# Mutating a nanobody against Blomia tropicalis glutathione transferase

The starting design was a 116-residue nanobody set against a loop-rich surface of glutathione transferase from the mite Blomia tropicalis. All structures and binding outcomes here were computed, not measured.

Target sequence: MAPLKIGYWDVRGFAEPIRMLLKHLNIEFEETRYGFGNDSEESLPNRDEWLAEKFTLGLEFPNLPYLFDGDFKMTESVAILKRLARANGMIATTEPALSYSEMIEAMIIDIRNRLINVVYAENSGTPEEFEQKLADLRERLETSLGQLEAFFQKHGSQWVAGDKLTYVDFLAYEYLDWYRVFVKSTPIFEKFAKVSDYMKRFEELPSLKEYIARDEHRSASCLSPFARIGHRWAKE

Starting nanobody: EVQLVESGGGLVQPGRSLTLSCAASGFNLWWAISGWYRQAPGKQRELVAAINSYGTKYADSVKGRFTISRDNAKNSIYLQMNSLRPEDTALYYCAAVRWSDFKQYWGQGTQVTVSS

The predicted pose of the binder on its target:
């Protein structure tokens, strides 16, 4: 029986919650990691490696990330994550935890999309205008973290869905961590004790602690080289 | 319409310097991933230098001699070529990747000839 296979770019990106969920569950999987050609020193960044296969893999909606689960094939990162979570007991099934999970999932996706829209915008103006957009993102993040802080205070829960770790926590950790890694937002997190404890609790999961701490993970780019920030262009 | 227009090529003696310019229209080079390629007679086109928002990259053969830079007000990139050698003789192309379609666009090229 073939192991699960995922395909994505060689960055954390939208695949990282899926990778972390599979590692937490100790499920074997194979990866295809597509490069951007920019490590070859022969070209500007490009998508040629992915485009060579994009329409020949049998995907109904060709995109990255993808999942092969035996003969079953799919795309859409959150849908992939939820399929794997349902199959492995990593999803809330009773109220109100189910509704809180879906509400927080939507909130976290909004936080991610605000960042994506800023760093992939075709026109970012002057450097000063771009820095103002980043400052606006930090302000908006602070509001959202305050709301999340109040949520944890009110409910006294370890995880979004209560005392049980679910797929939403993998989304929340990854996309909030992007703000720490490349949006200079760590001081904002420090203002919110419950949120800070939540992020540390995820990092201390026995299944993921070594993975998150290792140099390969800590130095990995979060986003593609086409983002204005969040990609490590080149080593010194 | 996307256009990249190079200028500044010419005939120079070994050891001298030359500055190439590339002006863009139809999109903003400031945030683009852009750079300079060159193609010597009978050779493959090769990347010489690249620049994005936060960094630069150089081919090993030109490190320490060539510098890529950007002027946002003029929507232009430049290649400062110092200590020129005969093997730097080539047609030099400006290139950029446009955000909306991720396609690489090219200028027409400007000839640099380094000869005694």

Numbering is sequential along each chain and follows no antibody scheme. In the binder's CDR1, Trp30 and Trp31 lay around target Pro127, while Ile33 sat among target Leu44, Pro45, Pro225, Phe226 and Trp233. CDR2 covered target Trp233, and CDR3 covered target Phe226. The binder's framework residues Tyr37 and Leu47 rested on the target loop containing Leu44.

## Round 1: S34G+T56V

Binder Ser34 had only grazed target Leu44, and binder Thr56 had grazed target Trp233. The predicted outcome was essentially no change in affinity, and the pair was not kept. Both new residues remained marginal, with Val56 also brushing target Ala234, so there was probably little to gain or lose.

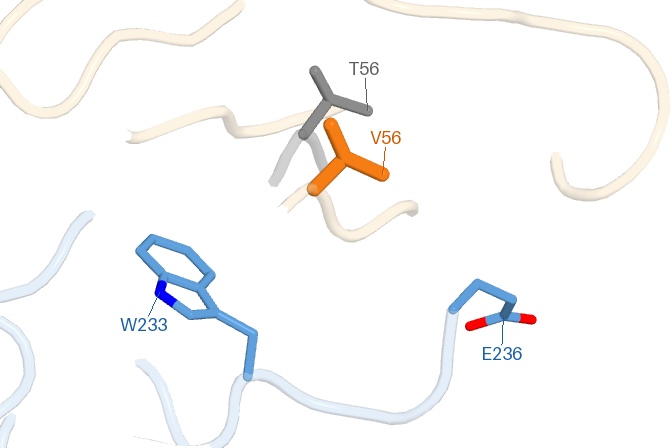
T56V near target Trp233 and Glu236, with the old side chain gray, the new one orange and target residues blue. Throughout, dashed lines are the polar contacts of just the one model drawn; the discussion ignores those that don't recur across predictions.

## Round 2: I33L

Binder Ile33 had bridged target Leu44 and Pro45 to target Pro225, Phe226 and Trp233. Predicted affinity after I33L was reduced, so isoleucine stayed. Leu33 lost target Leu44 and Trp233, and binder Trp99 came away from target Arg228. The two side chains are equally large, which suggests that branching next to the backbone suited this site better.

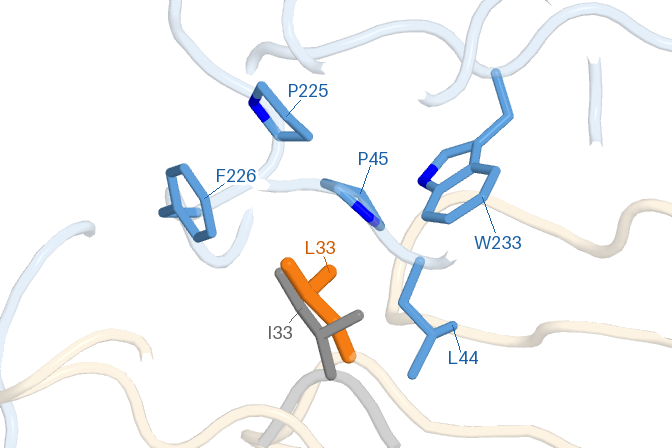
I33L among target Leu44, Pro45, Pro225, Phe226 and Trp233.

## Round 3: W99V+Q104K

In CDR3, Trp99 had lain against target Phe226, Ala227 and Arg228, and Gln104 against target Leu44. Compared with the best design so far, the variant ranked about equally for predicted binding and was set aside. Val99 and Lys104 made only faint contact, hinting that the original packing was dispensable.

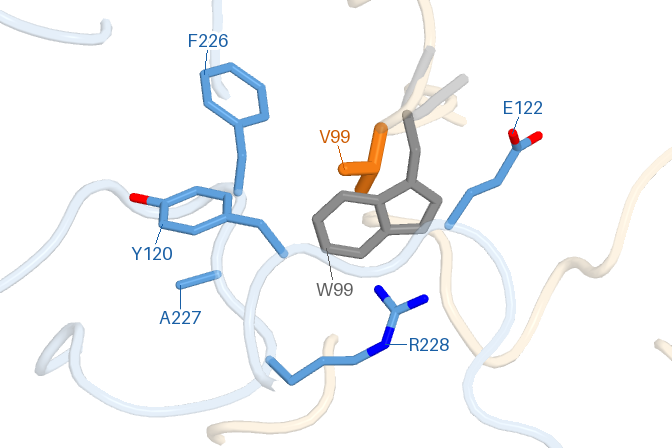
W99V beside target Tyr120, Phe226 and Arg228.

## Round 4: W30Y+G35S

In CDR1, Trp30 had rested on target Thr126 and Pro127, and Gly35 had just reached target Leu44. Predicted binding moved sharply downward, and both mutations were dropped. The nanobody could no longer be placed reliably, so no contacts were available to explain the loss. The smaller ring, the added serine side chain or both could have been responsible.

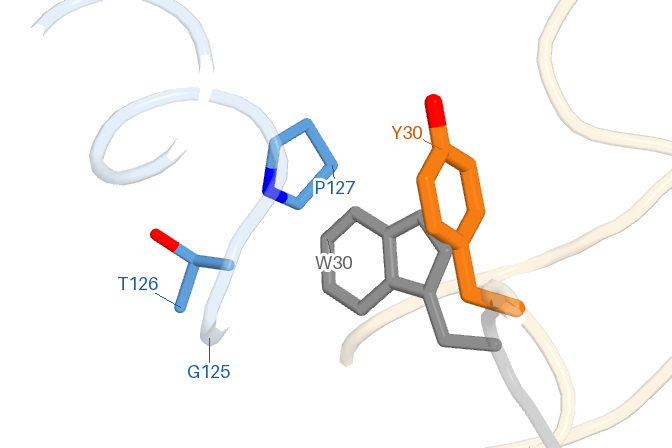
W30Y beside target Gly125, Thr126 and Pro127.

## Round 5: G35L+R98K+S100T

Binder Gly35 had skimmed target Leu44, while Arg98 and Ser100 in CDR3 had lightly touched target Glu122. The variant showed a large loss in computed affinity and was discarded. Again no dependable pose emerged. The CDR3 mutations were conservative, making leucine in place of glycine a plausible cause, though it was not tested alone.

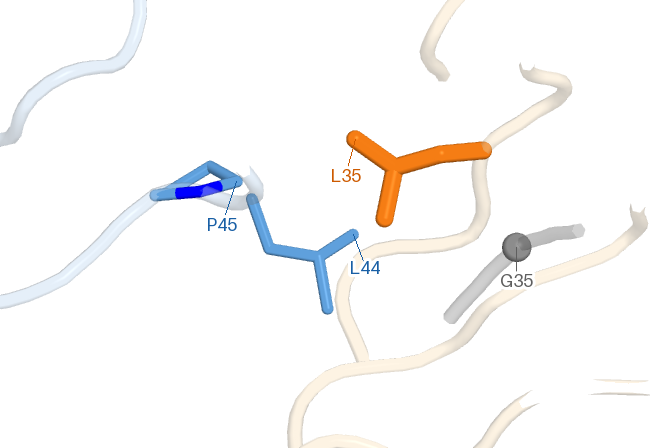
G35L near target Leu44 and Pro45.

## Round 6: W99I

Binder Trp99 had spread its ring across target Phe226, Ala227 and Arg228. The predicted outcome was a gain of affinity, and this became the best design so far.

Of those partners, Ile99 kept only Phe226. Elsewhere, the backbone of binder Trp31 gained a hydrogen bond to target Arg228, and binder Lys63 formed a salt bridge with target Glu236. A smaller hydrophobic residue may have freed the arginine while still covering the phenylalanine. The shorter valine of round 3 had hardly reached that ring, although its companion mutation clouded the comparison.

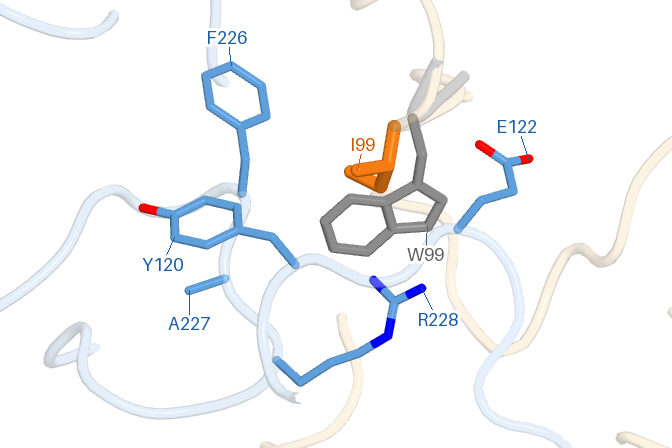
W99I beside target Phe226, Ala227 and Arg228.

## Round 7: Y54W+Q104W

Binder Tyr54, in CDR2, had leaned on target Arg228 and Ile229, and binder Gln104 on target Leu44. Modelled affinity after these mutations was greatly reduced, and neither was kept. Trp54 met target Ile229, His231 and Arg232 but left Arg228, while Trp104 stayed on target Leu44. The extra bulk may have fitted poorly at either site.

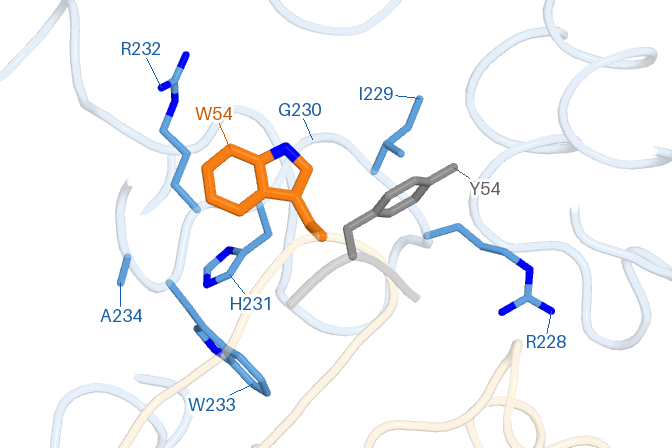
Y54W along target Arg228, Ile229, His231 and Arg232.

## Round 8: I33W+G35F+G55M

Binder Ile33 had by now settled against target Pro45, Phe226 and Trp233. Binder Gly35 and Gly55 had scarcely met target Leu44 and Trp233, respectively. Against the best design so far, the variant ranked far lower for predicted binding and was rejected. Its position on the target was uncertain. Three much larger side chains probably crowded the interface or the nanobody's own fold.

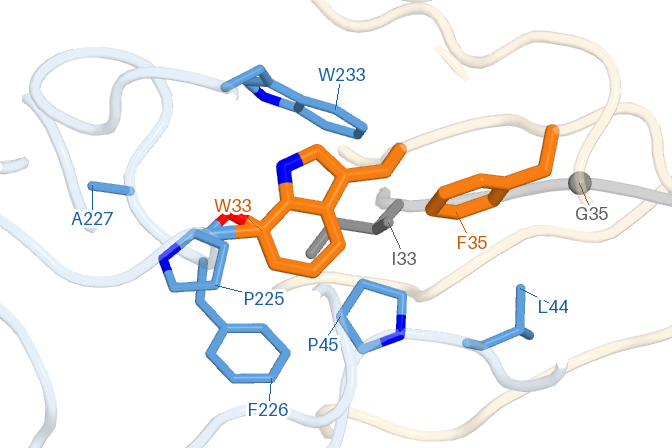
I33W+G35F near target Leu44, Pro45, Phe226 and Trp233.

## Round 9: K57R+S100A

Lys57 in CDR2 had lain on target Trp233, and Ser100 in CDR3 had come to hydrogen-bond with target Glu122 through both side chain and backbone. Predicted binding moved upward, and both mutations were carried forward with W99I.

Arg57 stayed on target Trp233 and hydrogen-bonded to the backbone of target Asn38. Ala100 touched target Glu122 without hydrogen bonds, and binder Arg98 gained a salt bridge to that glutamate. These new polar links may have outweighed the losses, which included binder Ile33's contact with target Trp233 and binder Lys63's salt bridge. Neither mutation could be credited alone.

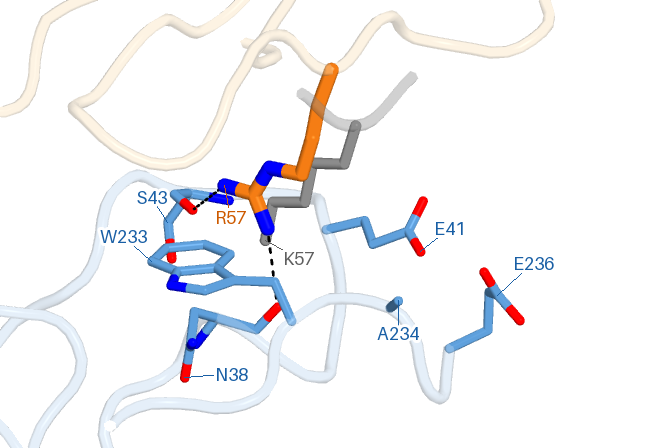
K57R near target Asn38, Glu41 and Trp233.

## Round 10: I33V+S53G+G55S

Binder Ile33 had touched target Pro45 and Phe226. In CDR2, Ser53 had hydrogen-bonded to the backbone of target Arg228, while Gly55 had no lasting contact. The variant showed a gain in computed affinity and became the best design so far.

Val33, branched like isoleucine, met target Pro45 and Trp233, and Ser55 joined it on that tryptophan. Gly53 only brushed target Arg228. CDR1 also rearranged: binder Trp30 gained contact with target Phe130 and a backbone hydrogen bond to target Arg228, and binder Asn28 replaced Trp31 in bonding to the backbone of target Gly125. Together, the mutations may have let both loops settle more snugly.

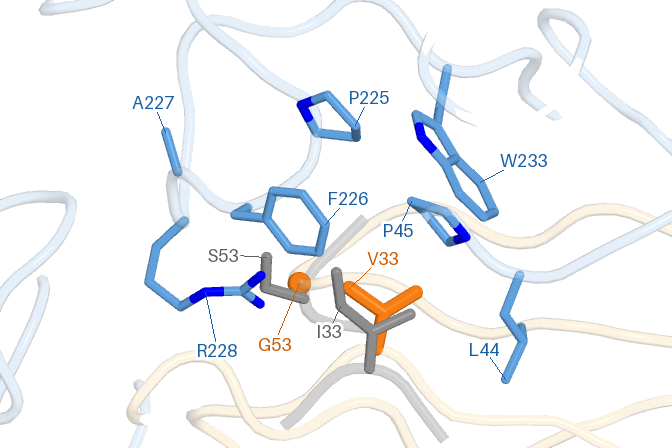
I33V+S53G among target Pro45, Phe226, Arg228 and Trp233.

## Round 11: W30V

Binder Trp30 had covered target Pro127, Phe130 and Arg228, with its backbone bonded to the arginine. The predicted outcome was a large loss of affinity, so tryptophan stayed. Val30 lay instead on target Glu122, Asn123 and Ser124 in a shifted pose. Despite some new contacts elsewhere, binder Trp31 lost target Val119 and Tyr120, and binder Asn28 lost its hydrogen bond. The broad ring had probably anchored CDR1 in a way valine could not.

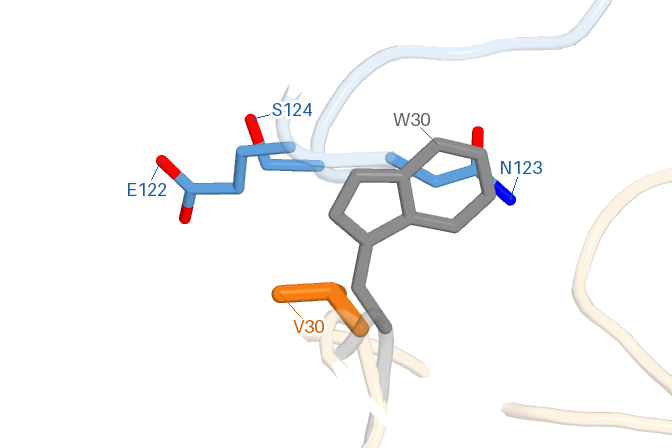
W30V near target Glu122, Asn123 and Ser124, with the old binder laid onto the new pose.

## Round 12: Y58R

Tyr58 in CDR2 had made no consistent contact with the target. Predicted affinity after Y58R was about unchanged, and the mutation was not adopted. Arg58 formed a salt bridge and a backbone hydrogen bond with target Glu236. That residue ends the chain, where flexibility and competing water may have made such bonds worth little.

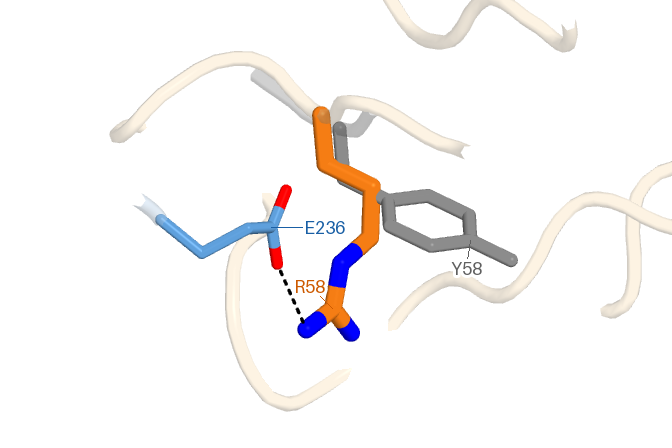
Y58R beside target Glu236.

## Round 13: G53W+Y54N

Binder Gly53 had grazed target Arg228, while binder Tyr54 had rested on target Pro127 and Ile229 and hydrogen-bonded to target Glu131. Relative to the best design so far, the variant ranked much lower for predicted binding and was dropped.

Trp53 lay along target Phe226, Ala227 and Arg228, bonding to the backbone of the latter two. However, Asn54 found no stable partner, binder Trp30 lost target Arg228, and binder Asn28 lost its hydrogen bond. The new contacts apparently could not offset the missing tyrosine and the disturbed CDR1.

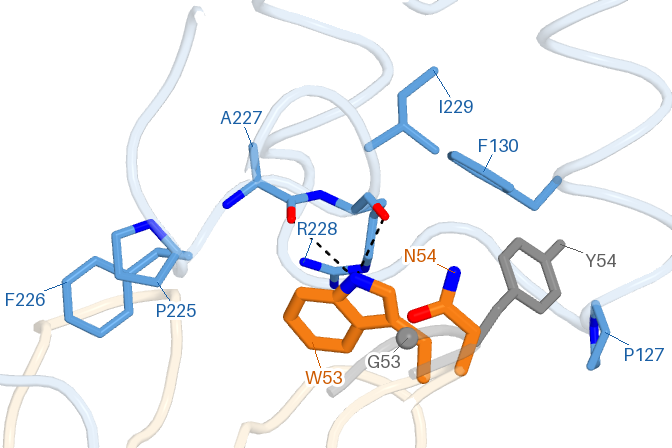
G53W+Y54N near target Pro127, Phe226, Arg228 and Ile229.

## Round 14: G35E+G53R+I99P

Binder Gly35 and Gly53 had made glancing contact with target Leu44 and Arg228, respectively, and binder Ile99 had sat on target Phe226 and Arg228. Predicted binding went steeply downward, and none of the mutations was kept. No trustworthy pose remained. Charged side chains in place of glycines, or proline's constraint on CDR3, could each have contributed.

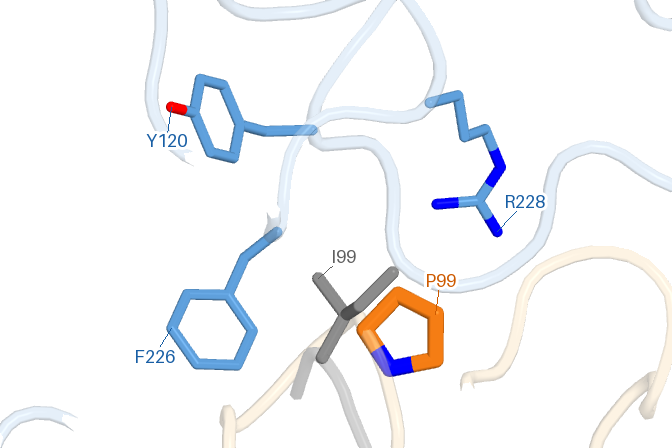
I99P beside target Tyr120, Phe226 and Arg228.

## The final design and what the target wants

The overall best design came from round 10 and carried I33V+S53G+G55S+K57R+W99I+S100A. Its predicted binding was far better than that of the start, and its interface was modelled with confidence.

Final nanobody: EVQLVESGGGLVQPGRSLTLSCAASGFNLWWAVSGWYRQAPGKQRELVAAINGYSTRYADSVKGRFTISRDNAKNSIYLQMNSLRPEDTALYYCAAVRIADFKQYWGQGTQVTVSS

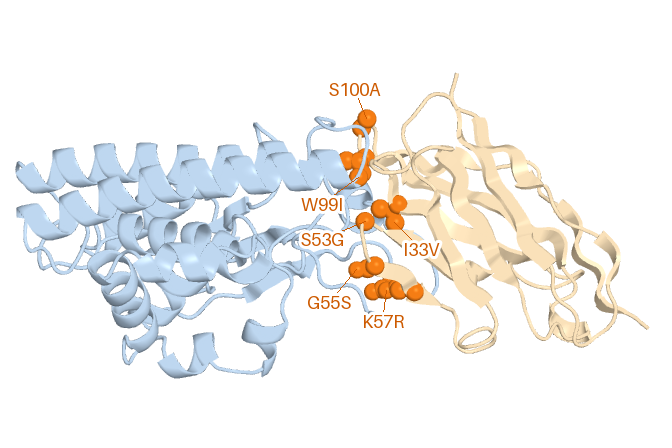
The final complex, with the target pale blue, the binder pale orange and side chains that differ from the start as orange spheres.

The predictions favored aromatic anchors around target Pro127 and Arg228. The clearest was binder Trp30, flanked by Trp31, which was never varied, and Tyr54. They also favored compact, branched hydrophobic residues: binder Val33 against target Pro45 and Trp233, and binder Ile99 against target Phe226. Binder Ser55 and Arg57 on target Trp233, along with small residues at binder positions 53 and 100, were favored as parts of combinations. The binder's unmutated Tyr37, Leu47 and Val97 covered target Leu44, and its Phe102 covered target Phe226.

The predictions disfavored valine at binder position 30 and leucine at 33. Every variant that replaced binder Gly35 or Tyr54, or put a large residue at 53, was predicted to bind far worse, though always with other mutations present. Extra contacts alone were not enough: the favored designs kept the CDR1 anchor and fitted modest side chains around target Phe226, Arg228 and Trp233.